# Fitting an antibody Fv to a YafQ family toxin

An arginine with a long, positively charged side chain sits midway along one helix of this target, between acidic and hydrophobic neighbours. The protein is a YafQ family toxin from a type II toxin-antitoxin system in Actinomycetota, and the binder was an antibody Fv. All structures and outcomes here came from a structural model, so they are plausible predictions that no experiment has checked.

Target sequence: MVLAPEPTPRFRRDVKALRKKHVDLAPLREVIDLIVADTDQARDELVRHHGMHRLRGQWEASNECHVANAGDWLLIWTTTQTQAILQRTGGHDDLFGH

Starting Fv: VH: QVQLQQSGAELARPGASVKLSCKASGYTSKKYNTNWVKQRTGQGLEWIGEIYMYYKVAYYNEKFKGKATLTADKSSSTAYMQLSSLTSEDSAVYFCTRSVYKSSGDGQSFYYWGQGTLVTVSA VL: QAVVTQESALTTSPGETVTLTCRSSTGAVDDDDDANWVQEKPDHLFTGLIGGNLQRFPGVPARFSGSLIGDKAALTITGAQTEDEAIYFCALIDFFINVFGGGTKLTVL

The predicted pose of the binder on its target:
């Protein structure tokens, strides 16, 4: 079942920051499309090629994956029955602070 | 090379639905988006939405949610748009055009366009 | 939702340089707005000119160039030709939303 993507205001700001750094957003879009597709094949790709896993602590109920094979680029989201709520994206220090 | 062939003109009555098609040929990648664009006579372009052909994920302009439904058949490289509950405001020429999110060096958004499909809604 | 505004019409002459602009209602246009330029010639003949990275697409004449000028995206035709008489649309992207401007009708006399 296809999920409706729902970017949070913070996620929109994270994406704008990446654009200002001239980051190619194609890898991010591809990962989001996998999340939204919500199929067994898409989930398998998220786990095997993007390191998808569940977060703990303040991010309980959220998922994390790597957007590209190399580099420090993460995506954090949660899902409902009908939505993919896109929460944060960016480098580890940007997302979790120092 | 890349060609986008759209279905023929549609004549419909108010309240009906029509389903338009856009078939791509000469394309070597399955990872692209088909965009749909509306042009009313003497007016500018309105982006309706896009569908990612590989995973069949669609994104819509809020104005067209509930009006347009995007689907795809990736085996035939054909995208579809269904327009429902037609009114005279839906009379327009509808275009498909493709986009590719840029990875280094090869983005081609809005370069290739279909020939357009005229939809006429009349009582 | 962003509104994209273009000049409704411009008139130029062969050999002249003309600049078309594209403004977003949500603020300054910059390279994170992914500005694209498209040409429409009579009978609904659409051709992409400039991609979001300000690059000309293959086969587009060198007289067409994309740039950012102040808070706007710009398309400049250096040495306009009579065949450049057309309607020019810009498109801006806001996350998952593409927004086209109303188009600029360029007349070359």
């Amino acid at each position: 079942m296809v999920l409706a993507p729902e970017p949070t205001p913070r996620f929109r700001r994270d994406v704008k920051a990446l654009r200002k750094k001239h980051v190619d957003l194609a890898p991010l879009r591809e990962v989001i499309d996998l999340i939204v597709a919500d199929t067994d094949q898409a989930r398998d790709e998220l786990v095997r090629h993007h390191g998808m896993h569940r977060l703990r602590g303040q991010w309980e109920a959220s998922n994390e994956c790597h957007v590209a094979n190399a580099g420090d680029w993460l995506l954090i989201w949660t899902t409902t029955q009908t939505q993919a709520i896109l929460q944060r994206t960016g480098g580890h220090d940007d997302l979790f602070g120092h | 090379q890349v060609q986008l062939q759209q279905s023929g003109a549609e004549l419909a009555r108010p309240g009906a639905s029509v389903k338009l098609s856009c078939k791509a040929s000469g394309y070597t990648s399955k990872k692209y988006n088909t965009n749909w664009v509306k042009q009313r006579t003497g007016q500018g372009l309105e982006w309706i939405g896009e569908i990612y052909m590989y995973y069949k994920v669609a994104y819509y302009n809020e104005k067209f949610k509930g009006k347009a439904t995007l689907t795809a058949d990736k085996s035939s490289s054909t995208a579809y748009m269904q327009l429902s509950s037609l009114t005279s405001e839906d009379s327009a020429v509808y275009f498909c055009t493709r986009s590719v999110y840029k990875s280094s060096g090869d983005g081609q958004s809005f370069y290739y366009w279909g020939q357009g499909t005229l939809v006429t809604v009349s009582a | 939702q962003a509104v994209v505004t273009q000049e409704s019409a411009l008139t130029t002459s062969p050999g002249e340089t003309v600049t078309l602009t594209c403004r977003s209602s949500t603020g300054a246009v910059d390279d994170d707005d992914d500005a694209n330029w498209v040409q429409e010639k009579p009978d609904h003949l659409f051709t992409g000119l400039i991609g979001g990275n300000l690059q000309r697409f293959p086969g587009v004449p060198a007289r067409f160039s994309g740039s950012l000028i102040g808070d706007k995206a710009a398309l400049t035709i250096t040495g306009a030709q009579t065949e450049d008489e057309a309607i020019y649309f810009c498109a801006l992207i806001d996350f998952f939303i593409n927004v086209f401007g109303g188009g600029t009708k360029l007349t070359v006399l």

Residues are numbered sequentially along each chain, not by an antibody numbering scheme. Each trial mutated the current lead and was compared with it. The first lead was the starting Fv, which the model could not place reliably on the toxin.

## Heavy-chain loops and light-chain CDR-L3

Trial 1, heavy-chain p.Glu50Arg/p.Tyr55Lys, gave a poorer predicted binder and was dropped. Both mutations put positive charge into CDR-H2, one replacing an acid and the other an aromatic ring. Neither design had a dependable pose, so contacts could not explain the decline.

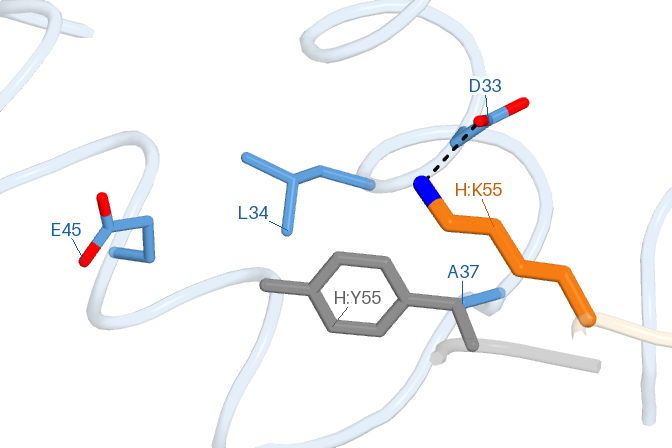
Heavy-chain p.Tyr55Lys near target Asp33, Leu34, Ala37 and Glu45, with the old side chain gray, the new one orange and target residues blue. Throughout, dashed lines are the polar contacts of just the one model drawn; the discussion ignores those that don't recur across predictions.

In trial 2, heavy-chain p.Tyr101Phe with light-chain p.Phe95Tyr came out behind in the prediction. The pair removed a hydroxyl from CDR-H3 and added one to CDR-L3, keeping both rings. The placement remained uncertain, leaving no structural explanation, and neither mutation was kept.

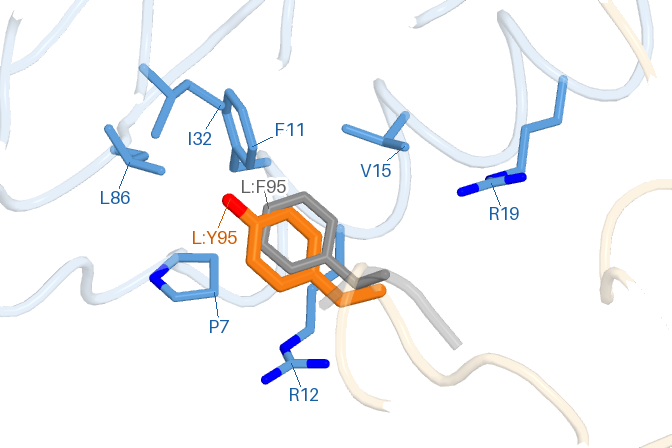
Light-chain p.Phe95Tyr with target residues including Phe11, Val15, Arg19 and Ile32.

Trial 3 combined heavy-chain p.Lys102Arg with light-chain p.Phe95Gln, and this too was a poorer predicted binder. The first preserved a positive charge, while the second exchanged a hydrophobic ring for a polar amide. Without a settled pose, the loss could not be traced to either, and the starting Fv remained the lead.

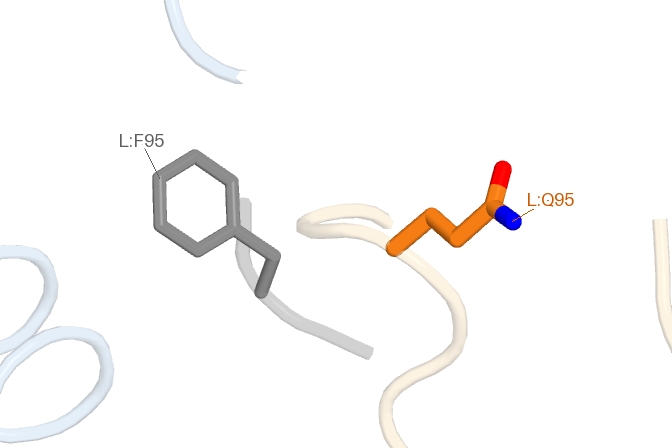
Light-chain p.Phe95Gln, with the old binder laid onto the new pose and no target residue near enough to draw.

Heavy-chain p.Tyr101Gly, in trial 4, left the prediction about level and was not adopted. Removing a whole aromatic side chain from CDR-H3 is drastic, but with no reliable interface before or after, it revealed little about the position.

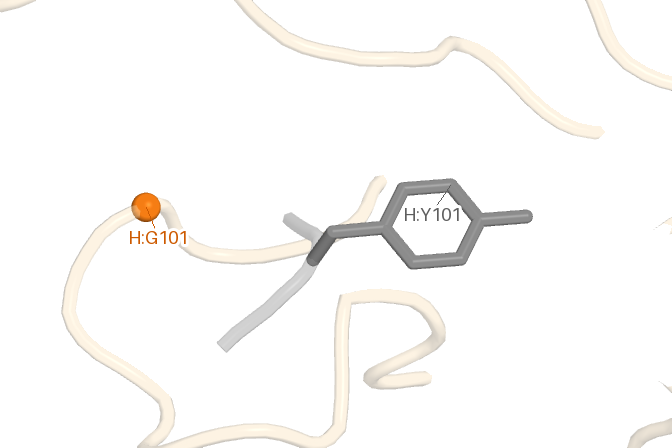
Heavy-chain p.Tyr101Gly, with the old binder laid onto the new pose and no target residue within drawing range.

Trial 5, heavy-chain p.Ser103Tyr, also came out roughly even in the prediction. The serine had no trustworthy placement, whereas the larger tyrosine in CDR-H3 grazed target Asp24, Ala26 and Arg29. Such glancing contact presumably buried too little surface to help, and the lead was unchanged.

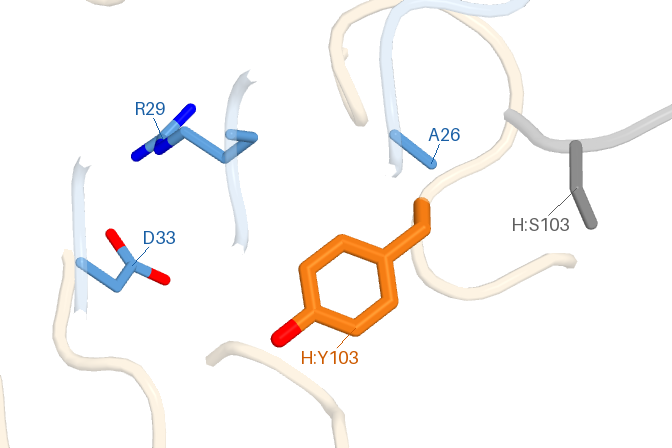
Heavy-chain p.Ser103Tyr near target Ala26, Arg29 and Asp33, with the old binder laid onto the new pose.

With heavy-chain p.Tyr54Thr/p.Tyr59Phe, trial 6 fell behind in the prediction. CDR-H2 lost a ring at one position and a hydroxyl at the other. Again neither design docked convincingly, so the cause stayed unclear, and the pair was discarded.

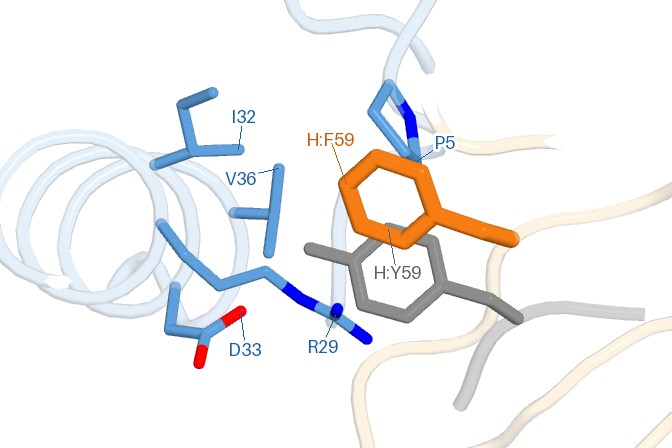
Heavy-chain p.Tyr59Phe with target Pro5, Arg29, Ile32, Asp33 and Val36.

## Around heavy-chain CDR-H3

Trial 7, heavy-chain p.Asp106Ala, produced a better predicted binder and became the current lead. The aspartate had belonged to an Fv with no settled position, while the alanine rested against target Leu25. A carboxylate is costly to strip of water beside a hydrophobic side chain, and a methyl group is not, which may explain the gain. As the only mutation in this trial, it could take the credit.

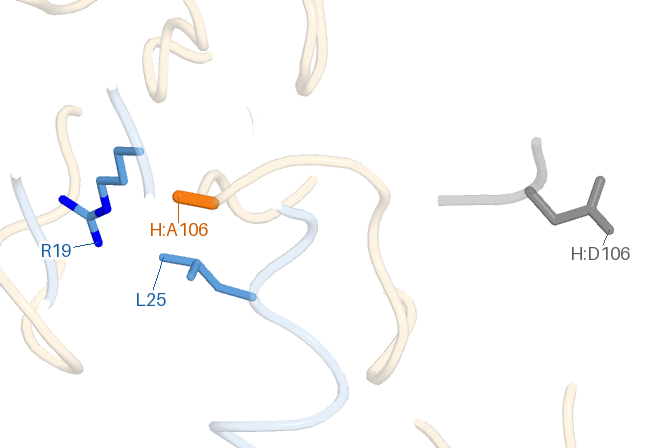
Heavy-chain p.Asp106Ala near target Arg19 and Leu25, with the old binder laid onto the new pose.

In trial 8, heavy-chain p.Tyr101Arg/p.Ser104Gly came out ahead in the prediction, and both mutations were carried forward. Heavy-chain Tyr101 had lain against target Arg29 and Glu30, hydrogen bonding to their backbone and to Asp33. The arginine kept only the packing against Arg29 and brought a like charge close to it. Heavy-chain Lys31 also lost its salt bridge to target Glu30.

At heavy-chain position 104, the serine had merely brushed target Asp24, whereas the glycine formed a backbone hydrogen bond with it. Glycine's flexibility may have let the loop settle more comfortably. Still, the contacts suggested more loss than gain and did not account well for the result, and neither mutation was tested alone.

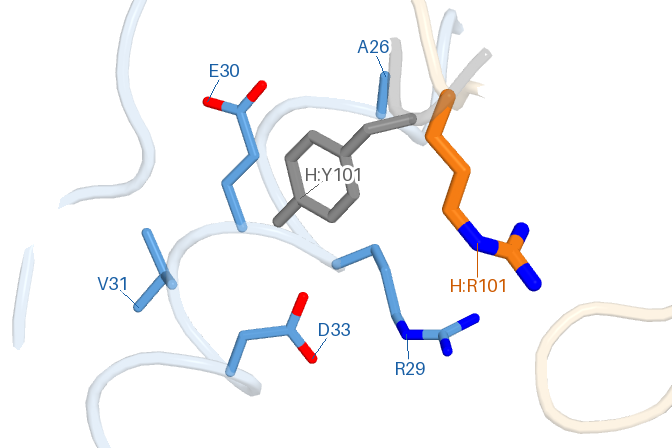
Heavy-chain p.Tyr101Arg with target residues including Arg29, Glu30 and Asp33.

Trial 9, heavy-chain p.Ala58Ile/p.Gly107Phe, gave a far poorer predicted binder and was set aside. Neither original residue, in CDR-H2 and CDR-H3 respectively, had made lasting contact with the toxin, yet the variant could no longer be placed reliably. The added bulk may have distorted a loop, or CDR-H3 may have needed its glycine. Residues that do not touch the target can still shape those that do.

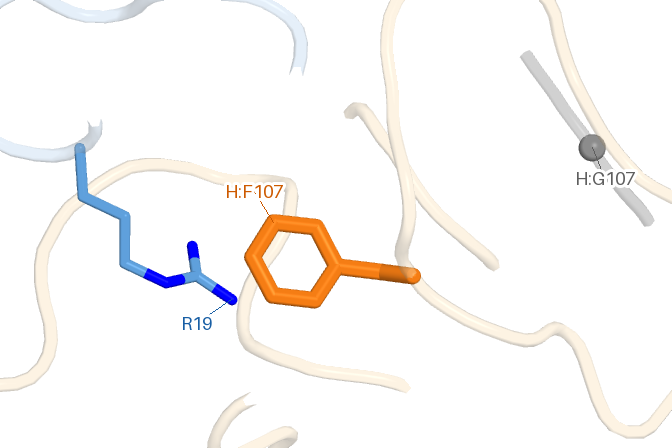
Heavy-chain p.Gly107Phe near target Arg19, with the variant laid onto the earlier design's pose.

## Heavy-chain CDR-H2 and the helix face

Heavy-chain p.Glu50Gln/p.Tyr55Trp put trial 10 behind in the prediction, and the current lead stayed. Heavy-chain Glu50 had formed a salt bridge with target Arg29, which the neutral glutamine reduced to a hydrogen bond. Heavy-chain Tyr55 had packed against target Leu34 and Ala37, and the tryptophan extended that contact to Gln41 and Ala42. One reading is that the extra surface did not repay the lost charge pair, although the tryptophan may have had its own cost.

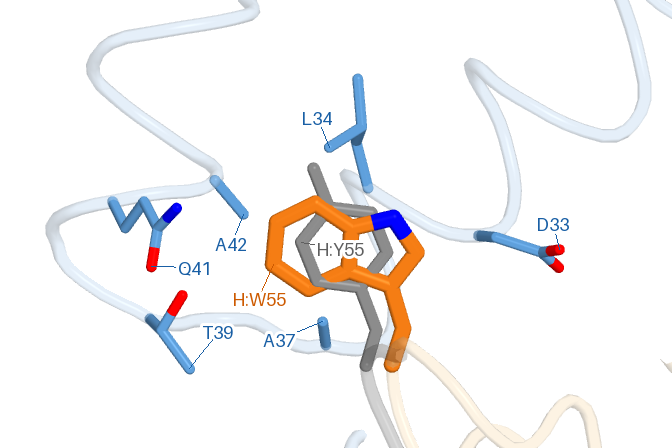
Heavy-chain p.Tyr55Trp with target residues including Leu34, Ala37, Gln41 and Ala42.

Trial 11 paired heavy-chain p.Tyr59Asp with light-chain p.Asp34Ala and came out far behind in the prediction. Heavy-chain Tyr59 had packed against target Pro5 and Arg29 while hydrogen bonding to Asp33. Light-chain Asp34, in CDR-L1, had no persistent target contact. The variant lost its defined pose and was rejected. An aspartate at heavy-chain 59 would remove the ring and put negative charge near target Asp33, a plausible cause, though the light-chain mutation may have contributed.

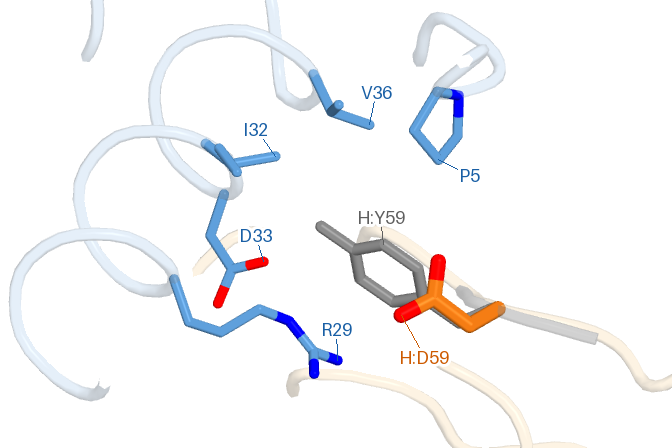
Heavy-chain p.Tyr59Asp with target Pro5, Arg29, Ile32, Asp33 and Val36, the variant laid onto the earlier design's pose.

In trial 12, heavy-chain p.Val57Asn with light-chain p.Asp31Glu was a much poorer predicted binder and was not retained. The valine had sat against target Asp33, Val36 and Ala37, while the CDR-L1 aspartate had made no regular contact. Afterwards the model found no convincing placement. Asparagine is close to valine in size but polar, so it probably suited this largely hydrophobic spot badly, although its effect was not isolated.

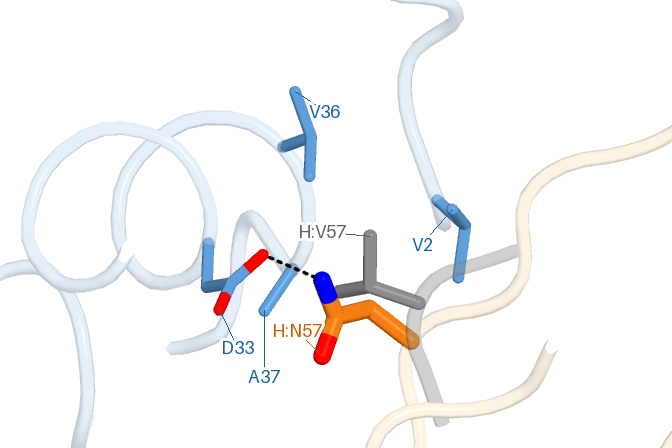
Heavy-chain p.Val57Asn with target Val2, Asp33, Val36 and Ala37.

## Light-chain loops and the hydrophobic patch

Trial 13, light-chain p.Ile93Leu/p.Phe96Val, fell far behind in the prediction and was dropped. In CDR-L3, Ile93 had no consistent contact with the toxin, but Phe96 had packed against target Pro7, Ile32 and Leu86, spanning strand and helix residues. The variant had no dependable pose. Valine is hydrophobic too, but was probably too short to fill the ring's space. The neighbouring leucine could also have altered the loop.

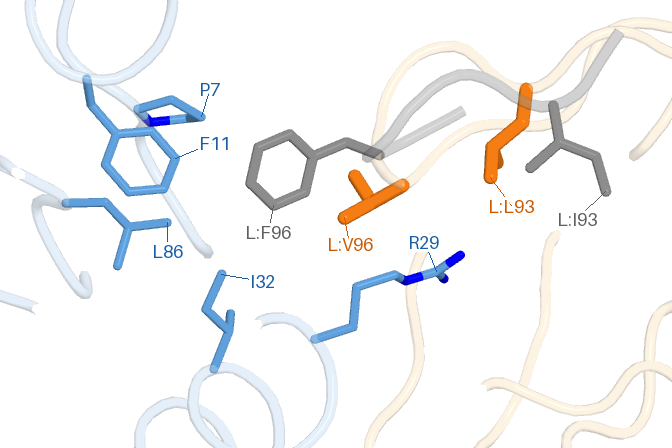
Light-chain p.Ile93Leu/p.Phe96Val with target Pro7, Phe11, Arg29, Ile32 and Leu86.

In trial 14, heavy-chain p.Gly105Lys with light-chain p.Phe95Leu was a far better predicted binder and became the current lead. Heavy-chain position 105, in CDR-H3, made no lasting target contact as either residue. Light-chain Phe95 had packed against target Leu25, Leu28, Arg29 and Ile32. The leucine instead met Phe11 and Val15 on another helix, while keeping both the packing and the backbone hydrogen bond with Arg29.

A smaller, branched side chain may have fitted between the helices better than a flat ring. The earlier tyrosine and glutamine variants were consistent with a preference for a compact nonpolar residue, but both had partner mutations and uncertain poses. The lysine could also have helped through loop shape or overall charge, so the gain belonged to the pair.

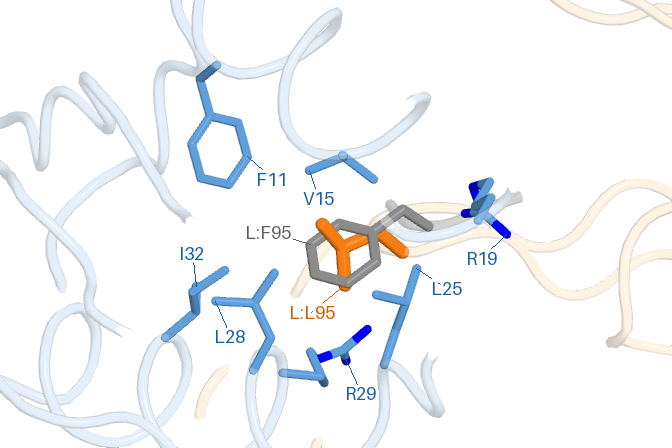
Light-chain p.Phe95Leu with target residues including Phe11, Val15, Leu25, Leu28, Arg29 and Ile32.

Trial 15 joined heavy-chain p.Tyr59Leu to light-chain p.Asp32Ser and came out far behind in the prediction, leaving the lead unchanged. The tyrosine had again packed against target Pro5 and Arg29 and hydrogen bonded to Asp33, while the CDR-L1 aspartate had hydrogen bonded to target His22. The variant could not be placed with confidence. Leucine offers neither ring nor hydroxyl, and serine is shorter than aspartate and uncharged, so either mutation could have removed an anchor.

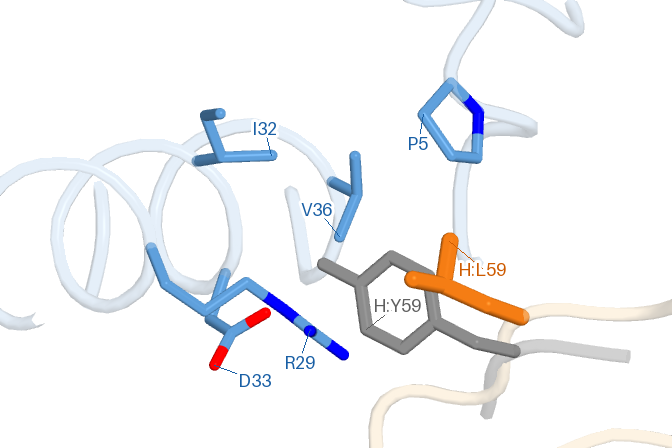
Heavy-chain p.Tyr59Leu with target Pro5, Arg29, Ile32, Asp33 and Val36.

## What this target wants from a binder

The best design came from trial 14 and carried heavy-chain p.Tyr101Arg/p.Ser104Gly/p.Gly105Lys/p.Asp106Ala and light-chain p.Phe95Leu. It was a far better predicted binder than the starting Fv, with a confidently modelled interface.

Final Fv: VH: QVQLQQSGAELARPGASVKLSCKASGYTSKKYNTNWVKQRTGQGLEWIGEIYMYYKVAYYNEKFKGKATLTADKSSSTAYMQLSSLTSEDSAVYFCTRSVRKSGKAGQSFYYWGQGTLVTVSA VL: QAVVTQESALTTSPGETVTLTCRSSTGAVDDDDDANWVQEKPDHLFTGLIGGNLQRFPGVPARFSGSLIGDKAALTITGAQTEDEAIYFCALIDLFINVFGGGTKLTVL

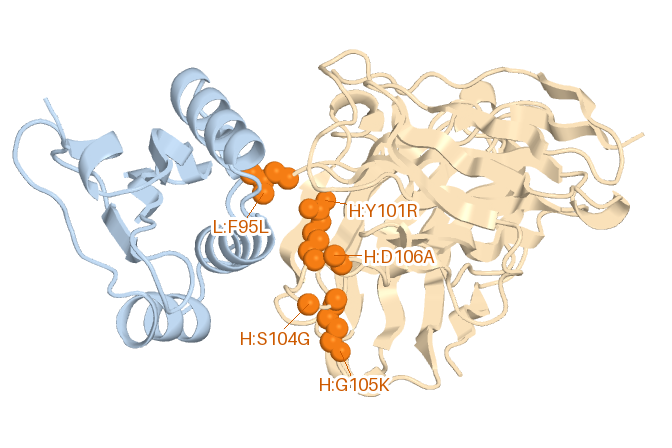
The whole final complex, with the target pale blue, the binder pale orange and side chains that differ from the start as orange spheres.

The predictions favored surrounding target Arg29 from both chains, with an acid at heavy-chain 50 for a salt bridge, a tyrosine at heavy-chain 59 for packing, and the backbone of light-chain 95 for a hydrogen bond. That tyrosine also hydrogen bonded to target Asp33, and every variant replacing it came out behind, though always with a second mutation. Heavy-chain Arg101 lay against target Arg29 too, but its like charge was not shown to help.

On the hydrophobic surfaces, the predictions favored nonpolar side chains of matching size: leucine at light-chain 95 against target Phe11 and Val15, and phenylalanine at light-chain 96 against Pro7, Phe11, Ile32 and Leu86. Heavy-chain Tyr52, Tyr55 and Val57 covered the helical surface from target Asp33 to Ala42. Polar contacts completed the interface, with light-chain Asp33 and Asp94 forming salt bridges to target Arg19, light-chain Asp32 hydrogen bonding to His22, and heavy-chain Ser103 to Asp24.

The clearest single lesson was that the predictions preferred alanine to aspartate at heavy-chain 106. More tentatively, because these mutations came in pairs, they argued against removing the acid at heavy-chain 50, making heavy-chain 57 polar, shrinking light-chain 96, or adding bulk at heavy-chain 58 and 107.